The starting design is an antibody Fv that sits against strands and loops of its target, a bacterial beta/gamma crystallin. All structures and binding effects described here are predicted by computation, and none has been measured.

Target: MKKYAVMILCQLCMLMYSATAMAATAINADGYYKGIKLCGKVKVVEHFADIKVKVVESFPDLRVKVVNAFPDAIGKWQFVEHGEDFTVQFVESFPDIKIKYVESFPGVE

Starting design: VH: EVTLKESGPALVKPTQTLTLTCTFSGFLFSDSGVALGWIRQPPGKALEWLANIWSSDKKNYNPSLKNRLTISKDTSKNQVVLTMTNMDPVDTATYYCAREGHISTAVWGQGTMVTVSS VL: DIQMTQSPSSLSASVGDRVTITCLASEDVGPLLAWYQQKPGKAPKLLIYAASTLQSGVPSRFSGSGSGTDYTLTISSLQPEDFATYYCQQKLKTPYTFGGGTKVEIK

This is the structural model for those sequences.
Amino acid sequence: MKKYAVMILCQLCMLMYSATAMAATAINADGYYKGIKLCGKVKVVEHFADIKVKVVESFPDLRVKVVNAFPDAIGKWQFVEHGEDFTVQFVESFPDIKIKYVESFPGVE
Amino acid sequence: EVTLKESGPALVKPTQTLTLTCTFSGFLFSDSGVALGWIRQPPGKALEWLANIWSSDKKNYNPSLKNRLTISKDTSKNQVVLTMTNMDPVDTATYYCAREGHISTAVWGQGTMVTVSS
Amino acid sequence: DIQMTQSPSSLSASVGDRVTITCLASEDVGPLLAWYQQKPGKAPKLLIYAASTLQSGVPSRFSGSGSGTDYTLTISSLQPEDFATYYCQQKLKTPYTFGGGTKVEIK
Repeated sequence: MKKYAVMILCQLCMLMYSATAMAATAINADGYYKGIKLCGKVKVVEHFADIKVKVVESFPDLRVKVVNAFPDAIGKWQFVEHGEDFTVQFVESFPDIKIKYVESFPGVE
Repeated sequence: EVTLKESGPALVKPTQTLTLTCTFSGFLFSDSGVALGWIRQPPGKALEWLANIWSSDKKNYNPSLKNRLTISKDTSKNQVVLTMTNMDPVDTATYYCAREGHISTAVWGQGTMVTVSS
Repeated sequence: DIQMTQSPSSLSASVGDRVTITCLASEDVGPLLAWYQQKPGKAPKLLIYAASTLQSGVPSRFSGSGSGTDYTLTISSLQPEDFATYYCQQKLKTPYTFGGGTKVEIK
């Protein structure tokens, strides 16, 4: 393999690894995103949300269980119109976090 | 002041292609976290979800109507277009445009009645 | 596709009655379930989303409950303006299927 091809391949691997590592640190081990605890009462807004969220089928940053009461663990979200702990805005591009809806084992990946 | 307005023919003959346009206003569709979708209701019958389209151009179709439906958007005209091929009298229904969020669908057009008959 | 089975298909009740409508999903929809009211000649109106969250502007006599596959809409004291057809819809995955509807007639 030519020297240039090996160098380009290594550069691409480093870029992919760095991007993956940055995505993995979006939510800390305690379940916080930029000081926001990711459990509780959540209001969906169209603009100026605390967190931009993309719903995905695989490789989420956070597994979310929608609950009717007691949203008291990381990834347990109760959607409300008032009295929210934080706001979310659903987006298609450049999310702050990626989530997947689950029935069991909510939390950080 | 979000509005959705359906437009298209009131009468279509069997085998023809139906084209419906939803003209929307009062919100920014680009990367809005919502989709625009189509739901129909035959007279006296239940609601049936047909298709939606996201600002990213991601499209979803009811598989029971596969190969008959095409959804597209023209963001410069604030429009979403549904085409449905090979119309049949059983496709007679009121067709609704709706703005769909991930967890709720709160904004609906008034609907347009489409009759399919000879 | 997720099948939504609504029961009853119709009912008659008096003003002031407690009315309960049931929606069964063919698989767990993880409280991503909505309820709509539809009056004749009108578009559906969202009442409840996320199984139990009341839409803004909807009277508090409407409530939703349930989880997994079993969901319930309750009208605690039926009013004359509640004469309508009610639909459930799952919002977990496309196609976002509706129940068959429940027609509520006031005696």

Numbering runs sequentially along each chain and follows no antibody scheme. Heavy-chain H102 and I103, in CDR-H3, rest on a hydrophobic patch formed by target V55, F79 and F90. Target glutamates supply much of the remaining site: E46 pairs with heavy-chain R99, E92 lies against heavy-chain W54, E81 hydrogen-bonds to light-chain Y49, and E103 sits beside light-chain D28.

## Round 1

Heavy-chain G33->M in CDR-H1 and light-chain L54->N in CDR-L2 together rank far worse than the start. The glycine grazes target F90 and V91, and the leucine grazes target E81. Methionine may not fit, but the variant has no reliable pose to confirm this.

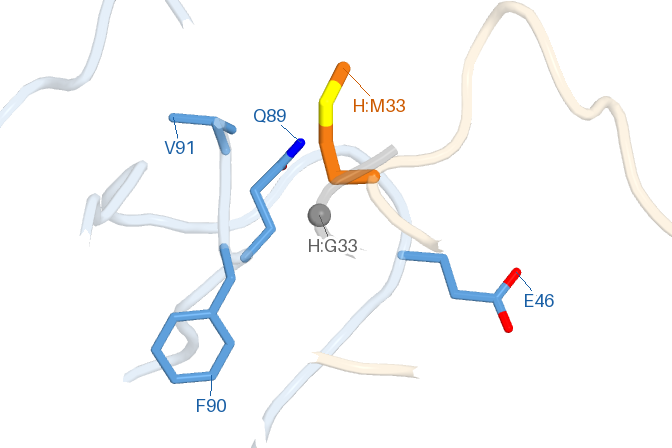
Heavy-chain G33->M, with the old residue gray, the new orange, and target E46, Q89, F90 and V91 blue. Only one of the repeated predictions is pictured each time, with dashes for its possible hydrogen bonds; the discussion ignores those that don't recur across predictions.

## Round 2

With heavy-chain D31->T in CDR-H1 and G101->N in CDR-H3, predicted affinity is higher, and both changes are carried forward. Position 31 trades hydrogen bonds to the backbone of target E92 and S93 for one from its own backbone to target Q89. Asparagine reaches target F90, where glycine has no steady contact. Filling that space may help, as may removing a negative charge near an acidic surface.

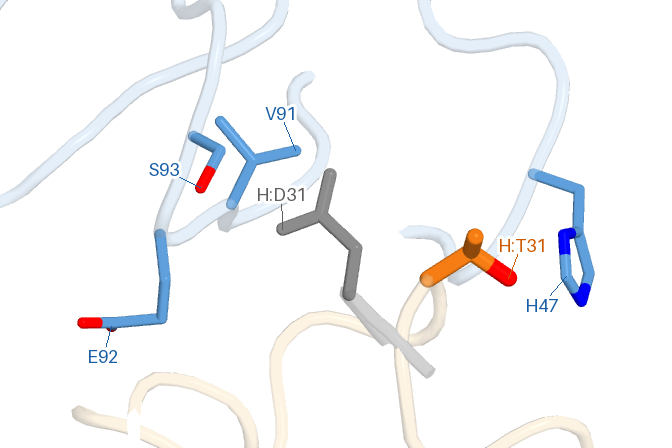
Heavy-chain D31->T beside target H47, V91, E92 and S93.

## Round 3

Heavy-chain K58->H in CDR-H2 and light-chain S52->H in CDR-L2 rank worse than the best design so far and are dropped. The first histidine only brushes target E92, while the second lies against target N68 more fully than serine does. Although the lysine has no steady partner, its charge may suit this acidic site.

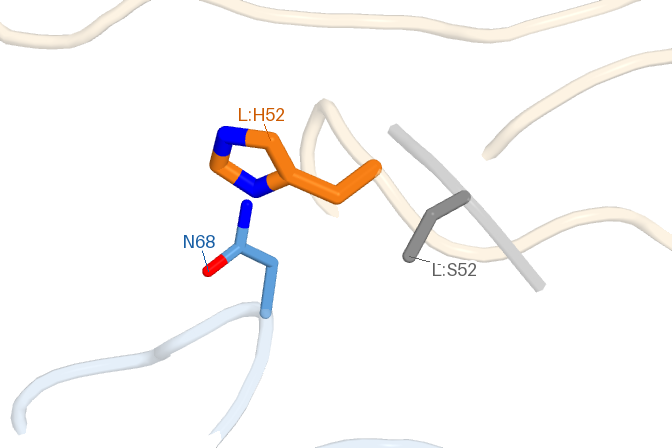
Light-chain S52->H beside target N68.

## Round 4

Light-chain A51->Y and S56->Y, both in CDR-L2, lower predicted affinity. Where alanine grazes target N68, tyrosine hydrogen-bonds to the backbone of target V66 and N68. However, position 56 shifts from target E81 to H82, and light-chain D28 stops resting on target E103. The bulky rings may displace the light chain.

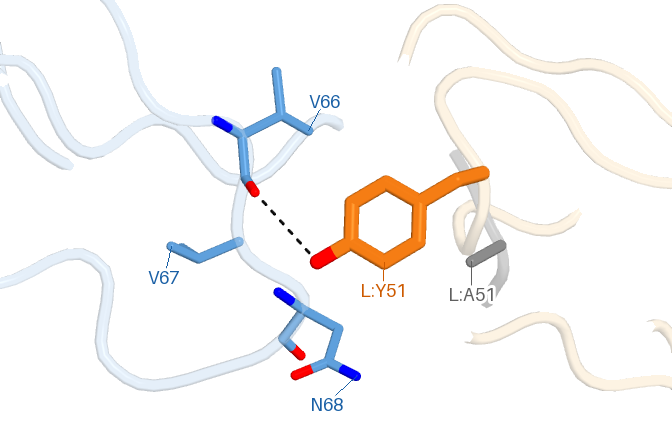
Light-chain A51->Y near target V66, V67 and N68.

## Round 5

The variant with heavy-chain W54->H in CDR-H2 and R99->N in CDR-H3 is predicted to bind far more weakly. Histidine keeps the contact with target E92 and adds a hydrogen bond. Asparagine, short and neutral, loses the salt bridge to target E46. That is the likeliest cost, though the bond from heavy-chain T31 to target Q89 also disappears.

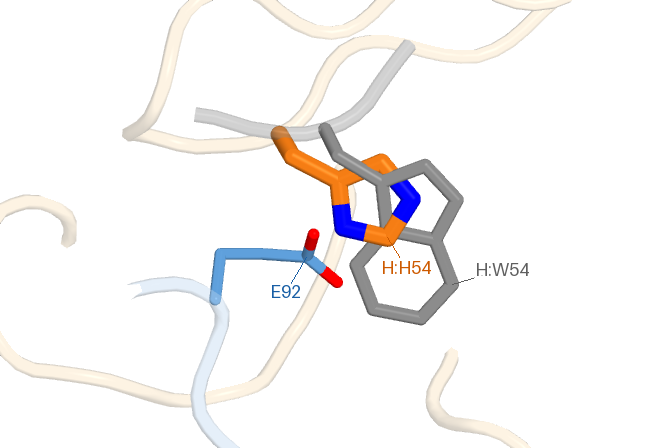
Heavy-chain W54->H beside target E92.

## Round 6

Light-chain L92->K and T94->L in CDR-L3 leave predicted affinity about the same and are not kept. Lysine replaces a faint contact with target Y101 by a salt bridge to target E103, while position 94 stays unengaged. An exposed ion pair may barely repay the cost of shedding water.

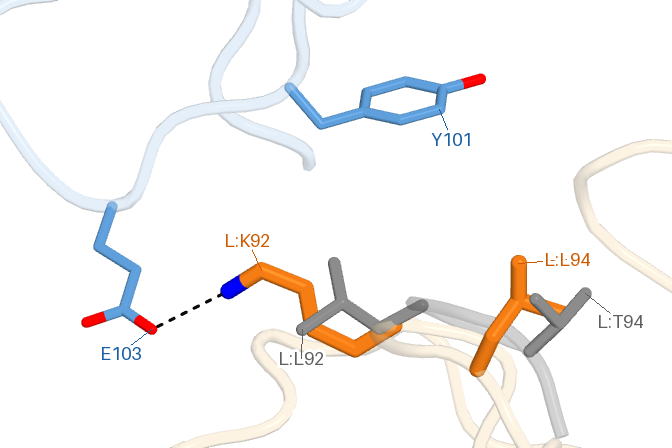
Light-chain L92->K and T94->L with target Y101 and E103.

## Round 7

Combining heavy-chain S55->A in CDR-H2 with H102->L in CDR-H3 gives a design that ranks far worse. The serine has no steady contact, whereas the histidine lies on target V55 and F90. Losing its flat ring is therefore the main suspect, although no dependable pose emerges.

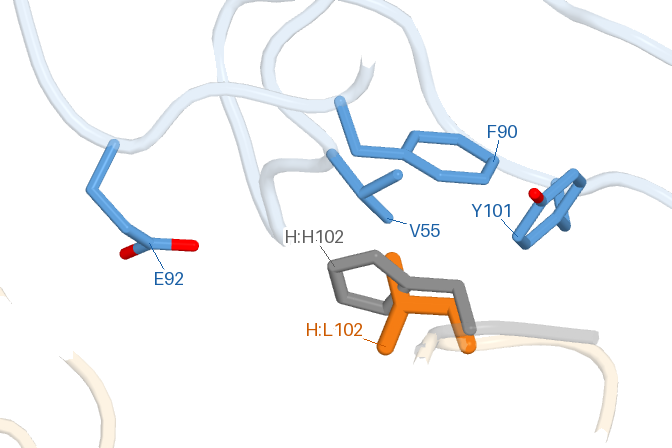
Heavy-chain H102->L, laid onto the earlier pose, with target V55, F90, E92 and Y101.

## Round 8

Predicted affinity is far lower with heavy-chain N101->K and light-chain T53->F. Beforehand, the asparagine touches target F90, and the CDR-L2 threonine rests on target V80 while hydrogen-bonding to the backbone of target F79. A phenylalanine side chain cannot make that bond, and lysine brings charge to a hydrophobic patch. Either could hurt, but the new pose is uncertain.

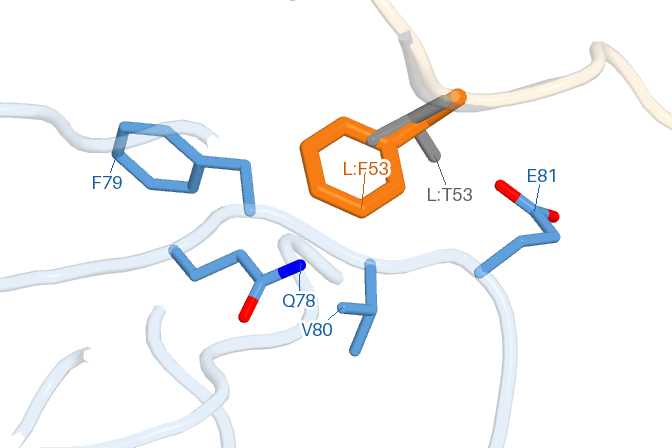
Light-chain T53->F, laid onto the earlier pose, with target Q78, F79, V80 and E81.

## Round 9

Heavy-chain S55->Q and the light-chain framework change Y49->R rank far worse. The serine has no lasting partner, but the tyrosine hydrogen-bonds to target E81. Arginine offers a complementary charge, yet the variant cannot be placed with confidence, so the ring's shape may matter more.

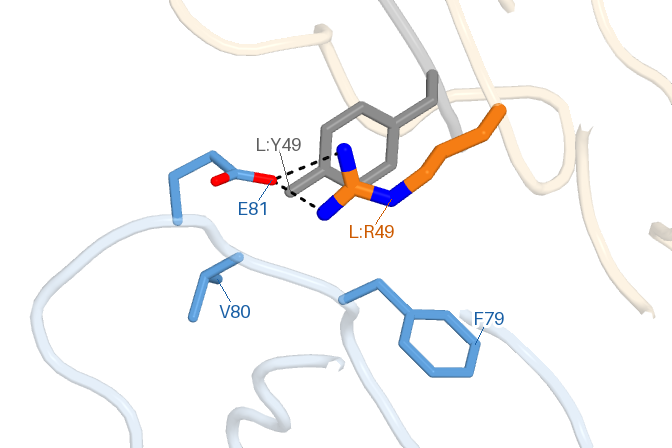
Light-chain Y49->R near target F79, V80 and E81.

## Round 10

With heavy-chain G33->A and light-chain S56->R, binding is predicted to be far weaker. Where glycine skims target F90, alanine meets target Q89 and forms a backbone hydrogen bond with target E46. Its CDR-H1 neighbours gain contacts too, but heavy-chain T31 loses its bond to target Q89. Arginine loosens the contact with target E81, and light-chain T53 leaves target V80. The added contacts may reflect a strained rearrangement.

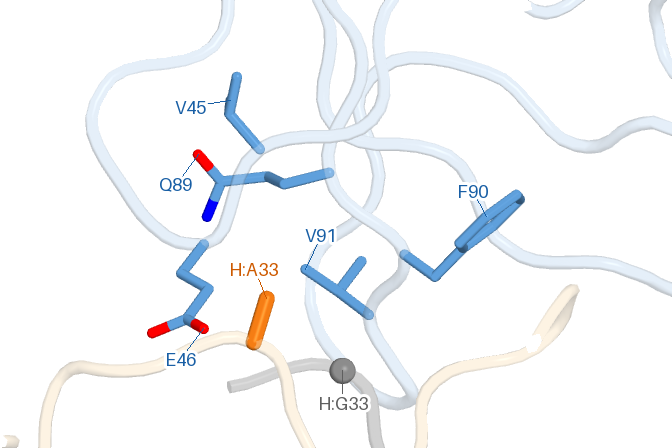
Heavy-chain G33->A among target V45, E46, Q89, F90 and V91.

## Round 11

Light-chain G30->S in CDR-L1, made alone, ranks far worse. Glycine grazes target V66, whereas serine hydrogen-bonds to target E103. Meanwhile, light-chain D28 loses its contact with that glutamate, and heavy-chain I103 comes away from target V44. The new bond may come at the expense of hydrophobic packing elsewhere.

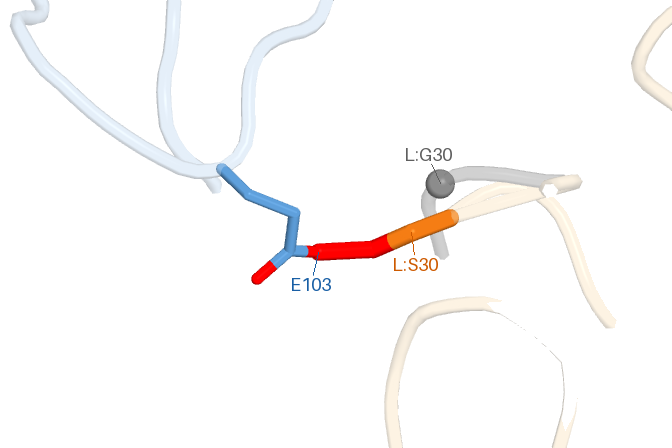
Light-chain G30->S beside target E103, with the old binder laid onto the new pose.

## Round 12

Heavy-chain H102->Y lowers predicted affinity. Tyrosine preserves the packing against target V55 and F90 and hydrogen-bonds to target E92. These contacts do not explain the decline, though the smaller histidine may simply fit better.

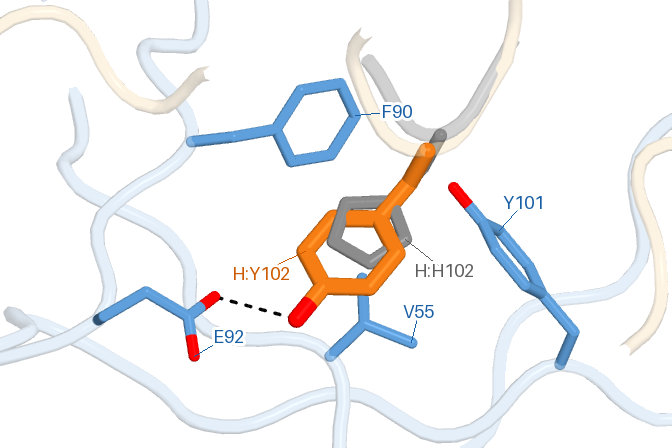
Heavy-chain H102->Y with target V55, F90, E92 and Y101.

## Round 13

With light-chain D28->G and G30->V in CDR-L1, the design is predicted to bind more tightly and becomes the best design so far. Removing the aspartate probably relieves repulsion from target E103. Valine replaces a glancing contact with target V66 by packing along target Y101, V102 and E103, and its backbone hydrogen-bonds to that glutamate. A nonpolar group may suit this spot better than serine, but the two changes cannot be credited separately.

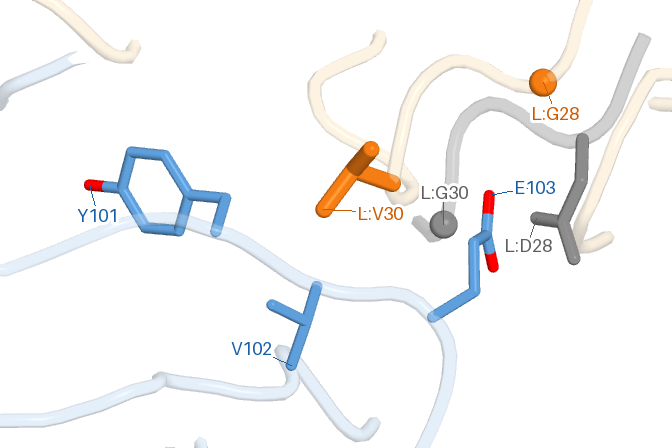
Light-chain G30->V and D28->G beside target Y101, V102 and E103.

## Round 14

Light-chain A50->Y and T53->H in CDR-L2 rank far worse. Alanine fits against target F79, and threonine bonds to that residue's backbone while touching target V80. No trustworthy pose results, but rings plausibly crowd this close approach.

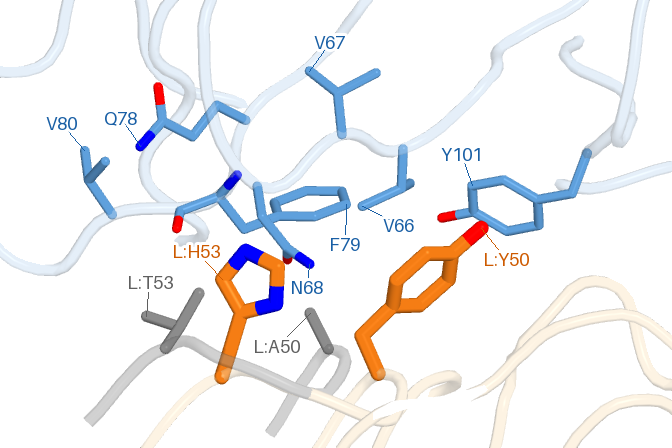
Light-chain T53->H and A50->Y near target V66, N68, F79, V80 and Y101.

## Round 15

Light-chain P31->G in CDR-L1 raises predicted affinity and is carried forward. Proline presses on target V66, while glycine only skims target V66 and E103. In the framework, light-chain G68 gains a backbone hydrogen bond to target E103. Removing the rigid ring may let the light chain settle more favorably.

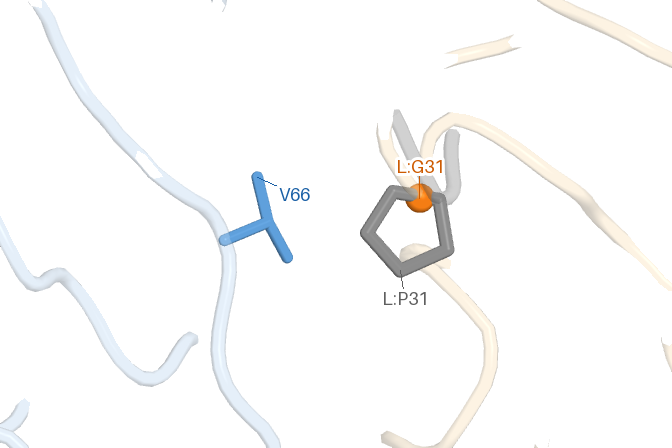
Light-chain P31->G beside target V66.

## Round 16

Light-chain Q55->R in CDR-L2 ranks about level with the best design so far and is set aside. Both side chains merely brush target E81, so the added charge forms no salt bridge. New hydrogen bonds from light-chain S56 to that glutamate bring no evident gain.

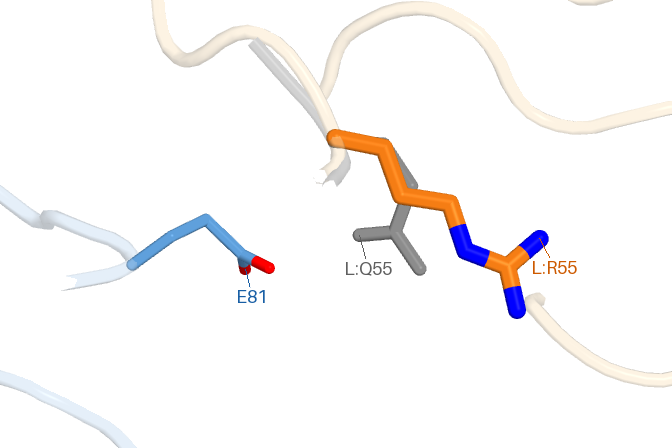
Light-chain Q55->R beside target E81.

## Round 17

Heavy-chain S56->Y in CDR-H2 and N101->L in CDR-H3 give far lower predicted affinity. Tyrosine leans on target E92 more than serine does, but heavy-chain W54 loses its packing there and heavy-chain H102 its hydrogen bond. Leucine gives up target F90 and scarcely reaches target V44. Either change could be disrupting the established contacts.

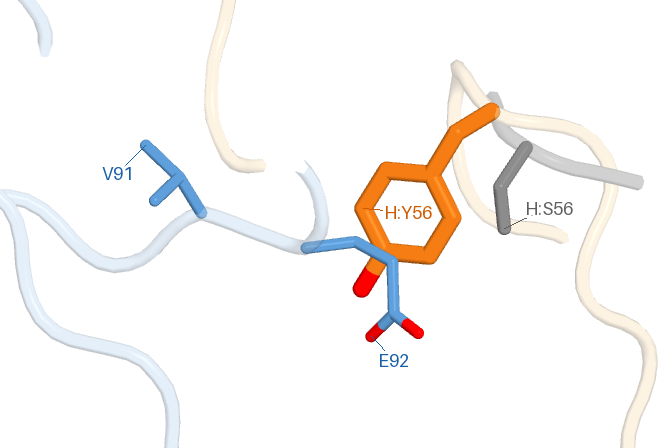
Heavy-chain S56->Y near target V91 and E92.

## The final design

The best design overall comes from round 15 and ranks far better than the start. It carries heavy-chain D31->T and G101->N with light-chain D28->G, G30->V and P31->G.

Final design: VH: EVTLKESGPALVKPTQTLTLTCTFSGFLFSTSGVALGWIRQPPGKALEWLANIWSSDKKNYNPSLKNRLTISKDTSKNQVVLTMTNMDPVDTATYYCARENHISTAVWGQGTMVTVSS VL: DIQMTQSPSSLSASVGDRVTITCLASEGVVGLLAWYQQKPGKAPKLLIYAASTLQSGVPSRFSGSGSGTDYTLTISSLQPEDFATYYCQQKLKTPYTFGGGTKVEIK

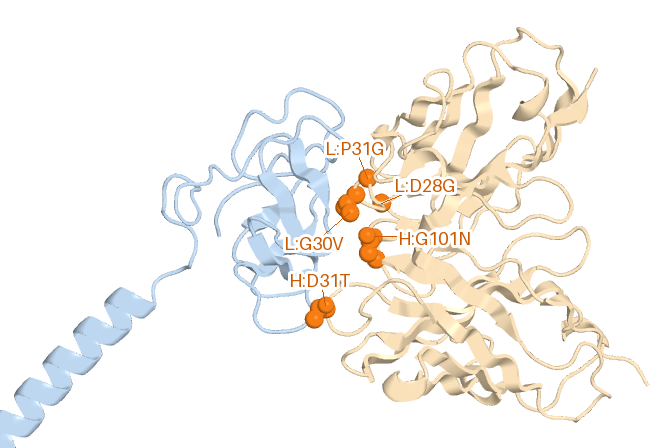
The final complex, with the target pale blue, the binder pale orange and side chains that differ from the start as orange spheres.

The predictions favor a binder that covers target V44, V55, F79 and F90 with heavy-chain N101, H102 and I103, with histidine preferred over tyrosine at 102. Around this patch, they favor keeping partners for the glutamates: positively charged heavy-chain R99 for target E46, aromatic heavy-chain W54 for target E92, and hydrogen-bonding light-chain Y49 for target E81. Small light-chain A50 and T53 suit the approach to target F79. Near target Y101 and E103, the preferred light-chain loop has nonpolar V30 followed by flexible G31.

Many of these preferences rest on paired changes and remain inferences. With that caution, the predictions favor avoiding aspartates beside the target's glutamates, larger residues at heavy-chain 33, serine at light-chain 30 and bulky rings in CDR-L2. An extra hydrogen bond or salt bridge does not by itself raise predicted affinity, especially when existing packing is lost along the way.